The target is a putative peptidase from Candidatus Midichloria mitochondrii.

Target sequence: MDGKNNARTSKEIVGKITGGNLSILQTSIGTNWEIGTADKILIIEDVAEPPYRIDRMLEHLYQAKKLDSLKAVVFGAFHQCGDKVIDALNRIALVLENKSVPVFKTEMIGHGYYNYPFIYGSNTGIIANSEKRVYNEARSSLIKNLARLP

Starting minibinder: MKIEGEKKAPLKDNSLLIILSDNVILFKQKIGDDIEAYVFLAEDKTLSNPSPIEKGETVYGVTLLHIDEDEIIIKFDGKTRRYRD

Backbone model:
């Protein structure tokens, strides 16, 4: 019968977050500001990039050893990235899970409908009005999704 | 209508993510001078339903006891847990 196919995460995982926009992070490889990922939780998202480019940029991070020592990965929103973007995400997720790195996903982080500026360093509150509107909608979704928990 | 910003530089090293269980994830960050915490639900590795949590509140079984720039202290699953940045 169908067994559980997800890694158990009942063990506590604590990590500093690194990450951001995949397109931008990929450009840091080989530069003096190259993203440091060792022992961190990587959160990545993008917008308006076709699936083949998402796949290529993820592969670049992999080949550059940026995915080797992660505590976990969170894929944020990939809006306007085409329906097949999920295939690119799933391919790299399998690689990570084979390395015992749990992979999560969410629509609540990134350039999607639920843009929470607190994650991308909107330190000045520049999008505070949209933050409050998105926050209120997310709270409504929380109540509805909580009612669906098994 | 979404309000979306341009692609942004990488995250600052001032955020902490804590996977408390298969179903509950705690997020701490500093935005300007404010230090905030949020609790996410997780189902089948999908994080959703973020809720802010303030000192003294209980959200999704997480009770926030203390938060400042250096640490966050919670009660979860009957235990007090302390996480330092």
């Amino acid at each position: 019968m169908d067994g559980k196919n997800n890694a158990r995460t009942s063990k506590e995982i604590v990590g500093k977050i690194t990450g951001g926009n995949l397109s931008i992070l990929q450009t840091s490889i080989g530069t003096n500001w190259e993203i440091g990922t060792a022992d961190k939780i990587l959160i990545i998202e993008d917008v308006a990039e076709p699936p083949y480019r998402i796949d290529r940029m993820l592969e670049h991070l992999y080949q550059a050893k940026k995915l080797d020592s992660l505590k976990a990965v969170v894929f944020g929103a990939f809006h306007q990235c085409g329906d097949k973007v999920i295939d690119a995400l799933n391919r790299i997720a399998l690689v990570l899970e084979n390395k015992s790195v749990p992979v999560f996903k969410t629509e609540m982080i990134g350039h999607g409908y639920y843009n929470y500026p607190f994650i991308y360093g909107s330190n000045t509150g520049i999008i505070a009005n949209s933050e409050k509107r998105v926050y209120n909608e997310a709270r409504s979704s929380l109540i509805k999704n909580l009612a669906r928990l098994p | 209508m979404k309000i979306e910003g341009e692609k942004k530089a990488p995250l600052k090293d001032n955020s902490l993510l804590i996977i408390l269980s298969d179903n509950v994830i705690l997020f701490k960050q500093k935005i300007g001078d404010d230090i905030e915490a949020y609790v996410f639900l997780a189902e089948d590795k999908t994080l959703s339903n973020p809720s802010p949590i303030e000192k003294g509140e209980t959200v999704y079984g997480v009770t926030l006891l203390h938060i400042d720039e250096d640490e966050i202290i919670i009660k979860f699953d009957g235990k007090t847990r302390r996480y330092r940045d």

No experiment stands behind these structures or binding outcomes; all are computed predictions.

The binder bearing K2E was predicted to engage the target about as tightly as the starting design, which remained the current lead. Neither lysine nor glutamate at this loop position made lasting contact with the target, which probably explains why reversing the charge mattered so little.

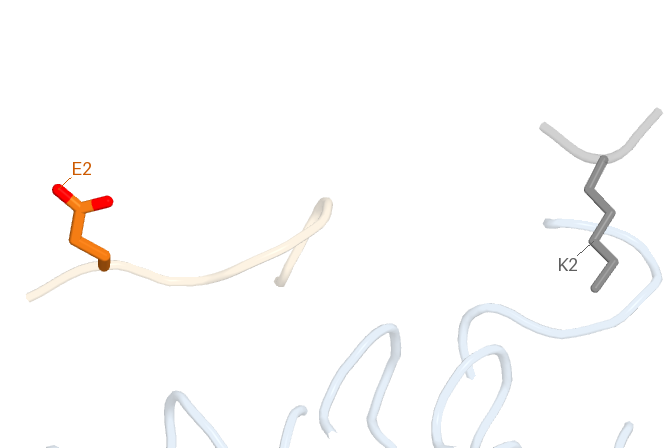
K2E, with no target residue near enough to draw; close-ups show old side chains in gray, new ones in orange and target residues in blue. Here and below, any dashes link polar atoms that lie close in one sampled model; some don't hold up in repeat predictions, and the text doesn't count them.

L47D weakened predicted binding and was dropped. The binder's loop residue Leu47 had rested against target Phe104 and hydrogen-bonded through its backbone to Lys105 and Thr106. Aspartate only grazed target Ile127, and the binder shifted, pulling its Ile25 and Lys45 off Phe104 too. A short, charged side chain seemed a poor match for this hydrophobic patch.

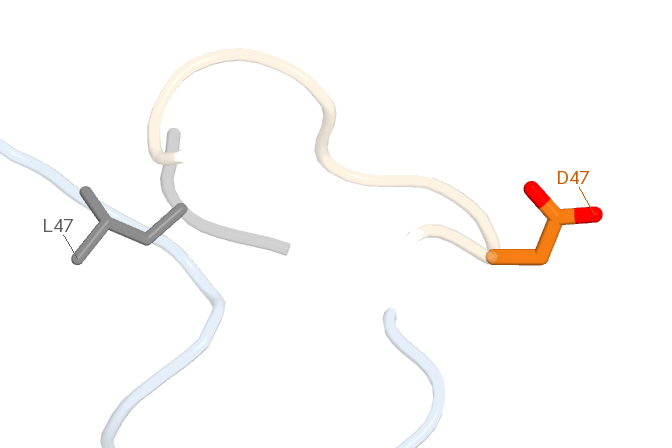
L47D, with the old binder overlaid on the new pose and no target residue in range.

Relative to the current lead, A9G strengthened the predicted association, and this variant became the lead. The binder's Ala9 had only brushed target Ile24, whereas glycine lay lightly against Gly19, Gly20, Ile24, Leu25 and Tyr120. As the binder repositioned, its Lys8 gained a backbone hydrogen bond to target Asn21, and its Ile3 reached His111. Removing the methyl group may have let the loop settle closer.

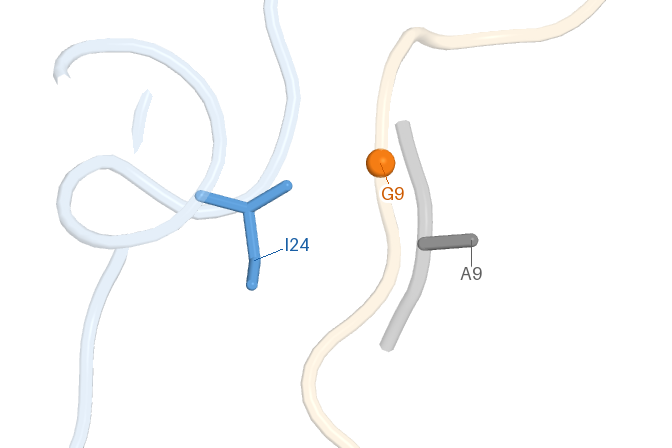
A9G beside target Ile24.

With I19V, Y38A and Y60F together, the predicted hold was neither tighter nor looser, so the lead stood. In the binder's first strand, valine preserved Ile19's backbone bond to target Ile13 and its packing against Ile13 and Phe104. Neither replaced tyrosine had been in steady contact. Elsewhere, a new salt bridge from binder Asp13 to target Lys40 may have helped offset lost contacts with Val103, Thr106 and Met108.

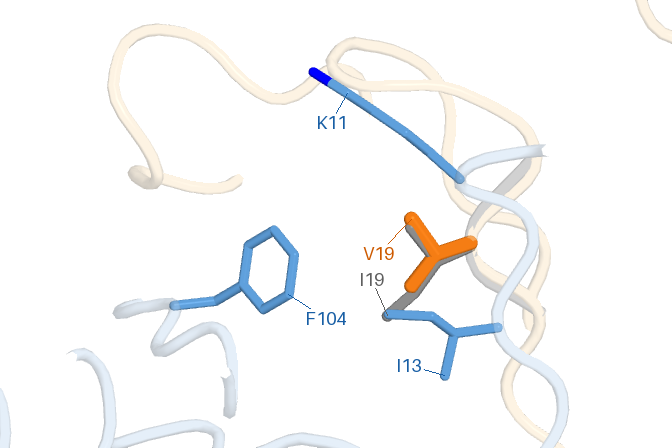
I19V near target Lys11, Ile13 and Phe104, with the old binder overlaid.

The binder bearing K7Q, L16N and V59M was predicted to engage the target far less tightly than the current lead and was discarded. No reliable complex emerged. The binder's Lys7 had formed salt bridges with target Asp46 and Glu49, which neutral glutamine cannot do, and its Leu16 had leaned on target Lys16. Val59 had no lasting contact, making the first two replacements the likelier causes.

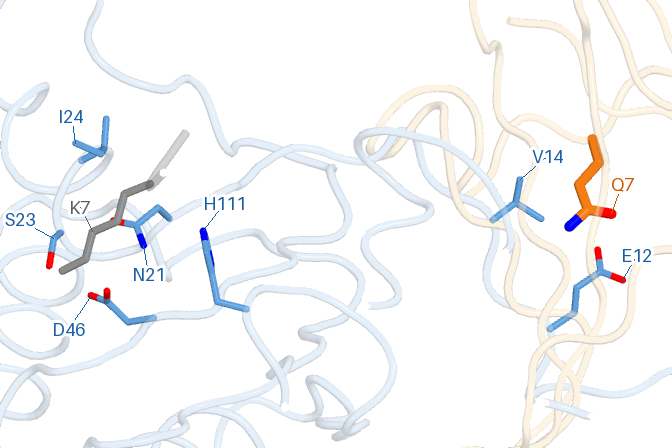
K7Q superposed on the earlier pose, with target residues including Asn21, Ser23, Ile24 and Asp46.

Q29E, E36G and N49Q left predicted binding essentially unchanged and were not kept. The binder's strand position 29 traded target Ile119 for Phe118, while position 36 stayed out of contact. Its new Gln49 reached target Met108 as its Phe40 lost that residue, so the exchanges may have balanced.

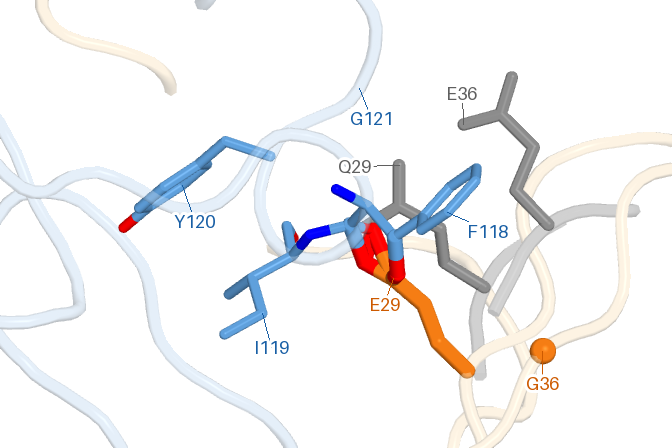
Q29E and E36G with target Phe118, Ile119, Tyr120 and Gly121.

Relative to the current lead, G9T, I31L, G61E and Y83N greatly weakened the predicted association and were rejected. The complex could not be modelled with confidence. Branched threonine may have crowded the binder's loop where glycine had helped, and asparagine removed the ring with which binder Tyr83 had met target Glu12 and Val14. Positions 31 and 61 had made no steady contact, but the four effects could not be separated.

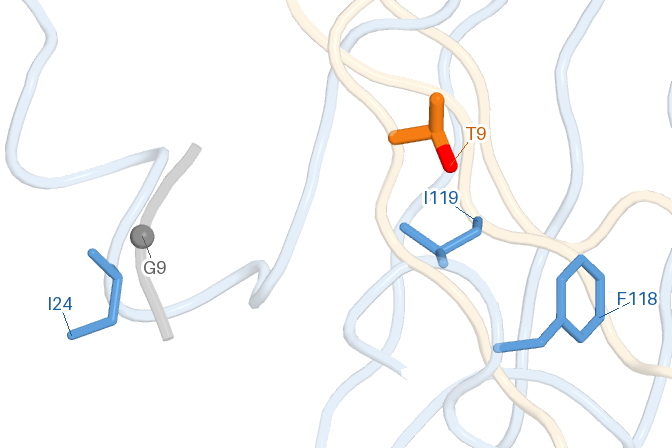
G9T superposed on the earlier pose, near target Ile24, Phe118 and Ile119.

With G5N, F40L, E43K and S51T, the predicted hold was tighter, and all four passed into a new lead. Their own contacts explained little: binder Asn5 skimmed target Val47, Ala48 and Gln80, Leu40 gave up the phenylalanine's contact with Met108, and positions 43 and 51 stayed clear. The gain may have come from repositioning, since binder Lys7 now hydrogen-bonded to target Ser23, Pro10 made a backbone bond to Gly121, and Leu11 reached Ile43.

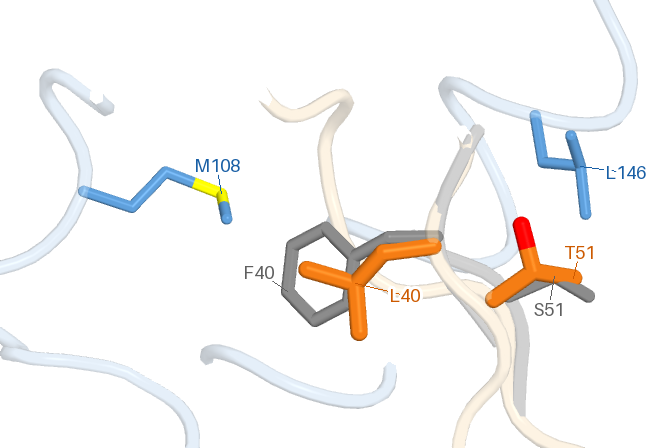
F40L and S51T with target Met108 and Leu146, the old binder overlaid.

The binder bearing K7F, I18Y and K45Q was predicted to engage the target far less tightly than the current lead, which was retained. Its placement was uncertain. Phenylalanine could supply neither the salt bridges of binder Lys7 nor its hydrogen bond to target Ser23. The other replacements might also have disturbed binder Ile18's contact with target Val14, or Lys45's with Val103 and Phe104.

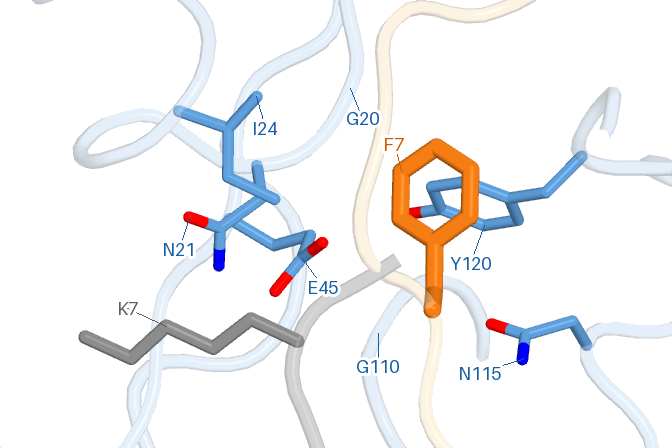
K7F superposed on the earlier pose, with target residues including Asn21, Ile24 and Glu45.

K8H, I18T and L40Y sharply weakened predicted binding and were set aside. No dependable structure was available to show why. The binder's Lys8 had lain against target Tyr120 and its Ile18 against Val14, so shorter or more polar side chains may have covered those surfaces poorly. Tyrosine also added bulk at position 40, where leucine had made no lasting contact.

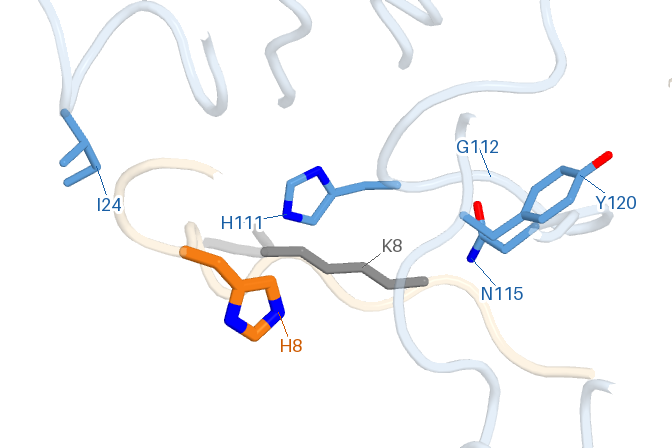
K8H with target Ile24, His111, Gly112, Asn115 and Tyr120.

Relative to the current lead, K8F weakened the predicted association and was not adopted. Phenylalanine kept the lysine's contact with target Tyr120 and added His111. However, binder Pro10 and Lys12 lost their backbone hydrogen bonds to target Gly121 and Ile119, and binder Leu11 left Ile43. The rigid ring apparently gained local packing at the expense of the rest of the loop.

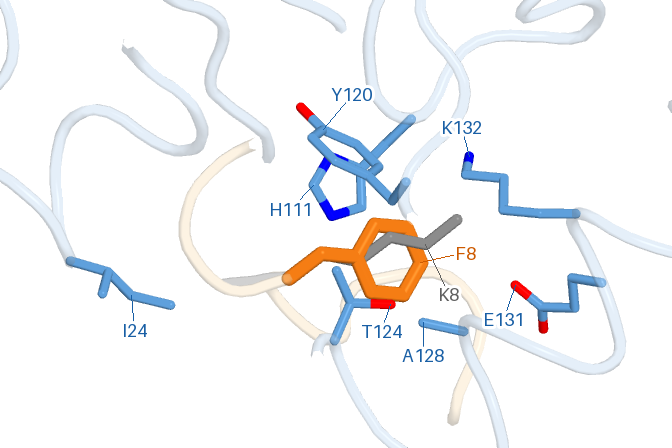
K8F with target residues including Ile24, His111 and Tyr120.

With F27Y, L40Y and L47G, the predicted hold was much looser, and the lead stayed in place. Glycine erased the packing of binder Leu47 against target Val74, Phe104 and Thr106, along with its backbone bond to Lys105, echoing L47D. On the binder's strands, Tyr27 kept target Pro117 but lost Ile17 and Phe118, while Tyr40 only brushed Met108 and Ile109. Reduced hydrophobic packing was a plausible cause.

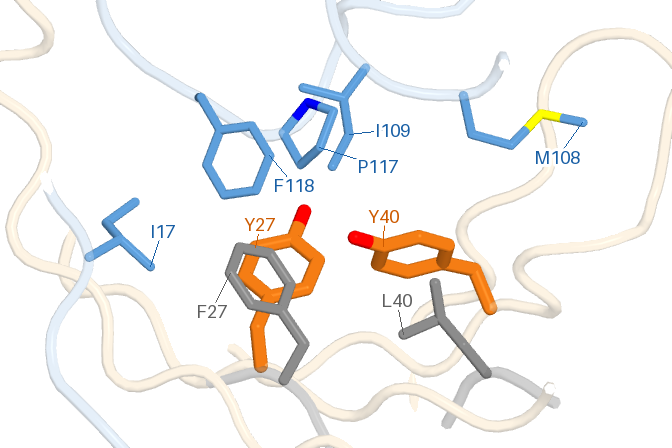
F27Y and L40Y with target Ile17, Met108, Ile109, Pro117 and Phe118.

The binder bearing L11M, P50Y, R81G and D85Q was predicted to engage the target less tightly than the current lead and went no further. Binder Met11 kept most of leucine's contacts but lost target Tyr120, and Gly81 forfeited arginine's salt bridge to Glu12. Position 85 still just grazed target Lys16. The binder's Tyr50 left target Pro117 for Thr106, Met108, Ile109 and Phe118, apparently too little compensation, particularly as backbone bonds to Ile119 and Gly121 also disappeared.

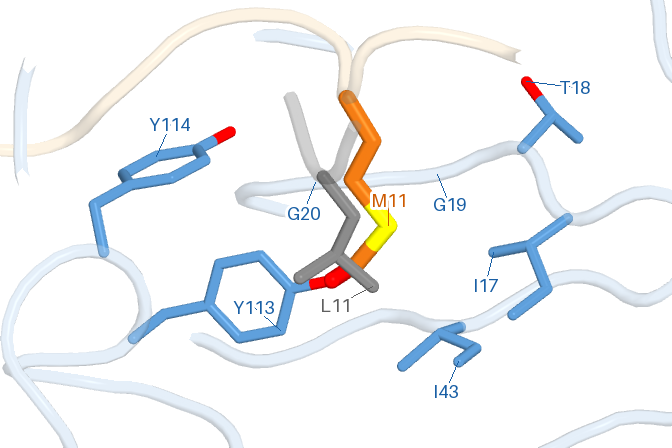
L11M with target residues including Gly19, Gly20 and Ile43.

N5Q, K7T and T51W greatly weakened predicted binding and were abandoned. In a shifted complex, binder Thr7 touched target Thr124 in place of lysine's whole network around Ser23, Asp46 and Glu49. Binder Gln5 lost asparagine's light contacts, while Trp51 found target Tyr135 and Arg139. Losing Lys7 was again a likely cause, although it was never replaced alone.

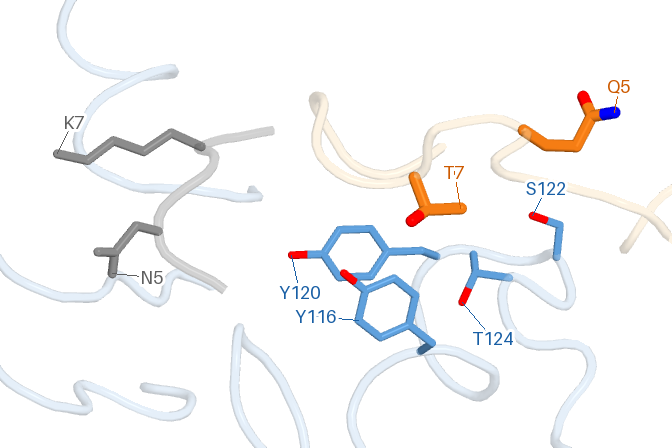
K7T and N5Q with target Tyr116, Tyr120, Ser122 and Thr124, the old binder overlaid.

Relative to the current lead, L11R, K45Y and N49D severely weakened the predicted association and were not carried forward. The model found no convincing arrangement. The binder's Leu11 had nestled among target Gly19, Gly20, Ile43 and Tyr120, a largely nonpolar site likely to disfavor arginine's charge. Altering binder Lys45, beside target Phe104, and Asn49, beside Met108, could have contributed.

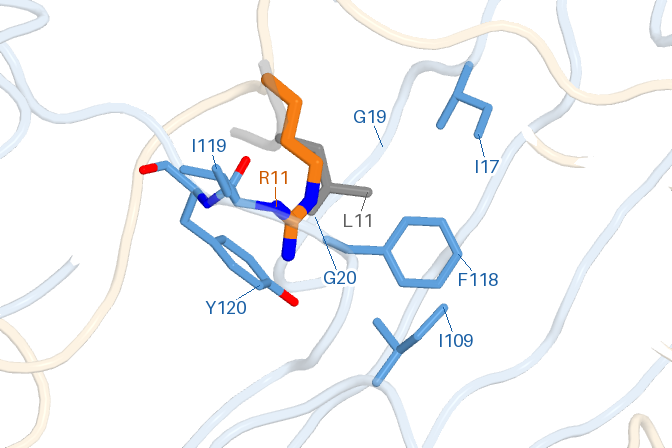
L11R superposed on the earlier pose, with target residues including Gly19, Gly20 and Tyr120.

With E4D, F27L and Y38F, the predicted hold was tighter, and this variant became the current lead. Binder Asp4 made a backbone hydrogen bond to target His111, which glutamate had only grazed. Binder Leu27 retained target Pro117 and Phe118 but released Ile17, and Phe38 still lay against Tyr116 and Pro117 without tyrosine's hydrogen bonds. Trimming these strand residues may have improved the fit, and binder Lys12 gained a salt bridge to target Glu131.

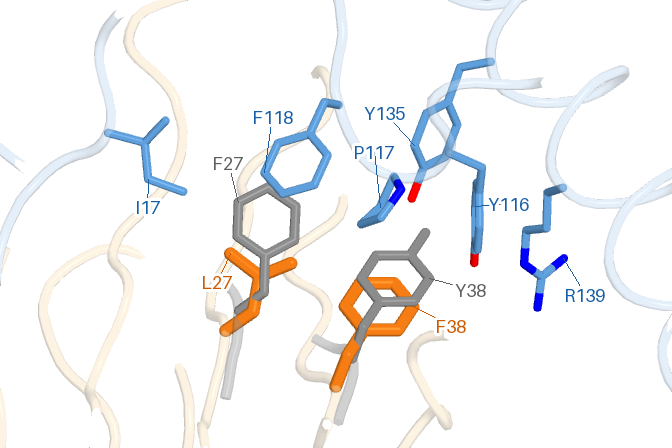
Y38F and F27L with target residues including Tyr116, Pro117, Phe118 and Tyr135.

The binder bearing I3L, L17N and E36F was predicted to engage the target far less tightly than the current lead and was discarded. No trustworthy complex was obtained. The binder's Leu17 had paired its backbone with target Gly15 and packed against Ile17 and Ile41, hydrophobic partners ill suited to asparagine. Binder Glu36's hydrogen bond to target Tyr135 and Ile3's contact with His79 were also at stake.

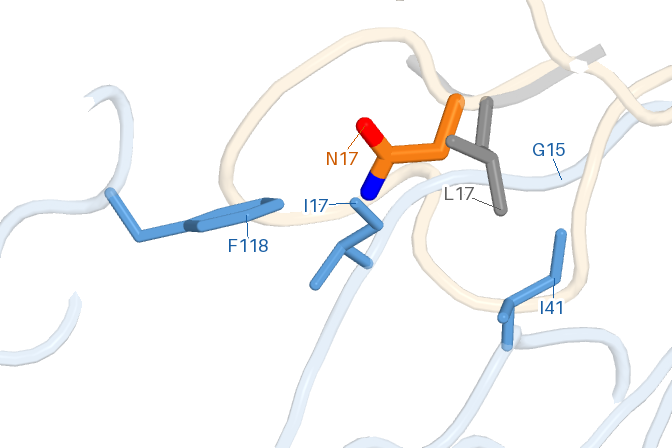
L17N superposed on the earlier pose, with target Gly15, Ile17, Ile41 and Phe118.

D4E left predicted binding about the same, so the lead kept its aspartate. Restoring glutamate exchanged the backbone bond to target His111 for light contact with Val47 and His111. This suggested that the earlier improvement owed more to F27L, Y38F or both than to E4D.

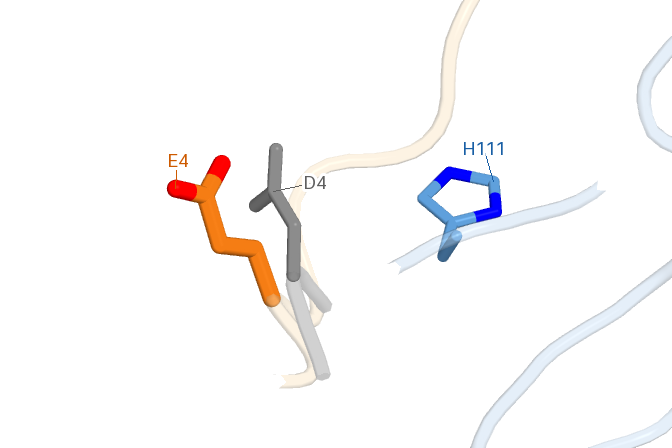
D4E beside target His111.

Relative to the current lead, L11V greatly weakened the predicted association and was rejected. Valine kept the backbone bond to target Gly19 and the contact with Tyr120, but no longer packed against Gly19, Gly20 or Ile43. Nearby, binder Lys7 and Lys8 also lost contacts. Hydrophobicity alone seemed insufficient here: the site appeared to need leucine's reach and shape.

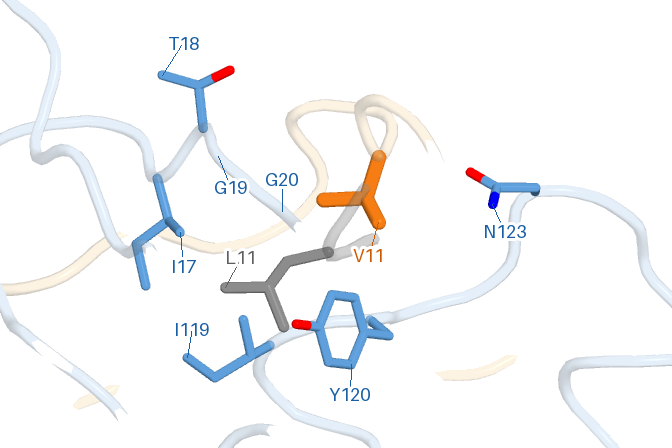
L11V with target residues including Gly19, Gly20 and Tyr120.

The best design carried E4D, G5N, A9G, F27L, Y38F, F40L, E43K and S51T. It was predicted to bind far better than the starting design, through a confidently modelled interface.

Final sequence: MKIDNEKKGPLKDNSLLIILSDNVILLKQKIGDDIEAFVLLAKDKTLSNPTPIEKGETVYGVTLLHIDEDEIIIKFDGKTRRYRD

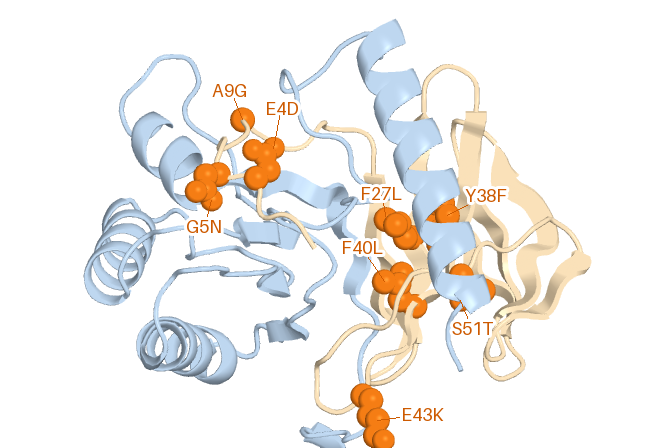
The final complex, with the target in pale blue, the binder in pale orange and changed side chains as orange spheres.

The predictions favor a binder whose N-terminal loop fits closely against this target. That loop is best served by lysine at position 7, facing target Asp46 and Glu49, glycine at 9, and leucine at 11, reaching target Ile43. Backbone bonds from binder Pro10 and Lys12 to target Gly121 and Ile119 appear worth protecting.

The models also favor a first strand that pairs with target Ile13, Gly15 and Ile17 and presents hydrophobic side chains at binder positions 17 and 19. Binder Leu47 should cover target Phe104, while Leu27 and Phe38 suit the surface around target Pro117. Binder Arg81 and Tyr83 supply polar partners for target Glu12.

The clearest things to avoid, each tested alone, are valine at binder position 11, aspartate at 47 and phenylalanine at 8. Combined replacements also argue, less directly, against removing Lys7 or making Leu11 or Leu17 polar. Extra contacts at one residue did not improve predicted binding when the surrounding loop lost its fit.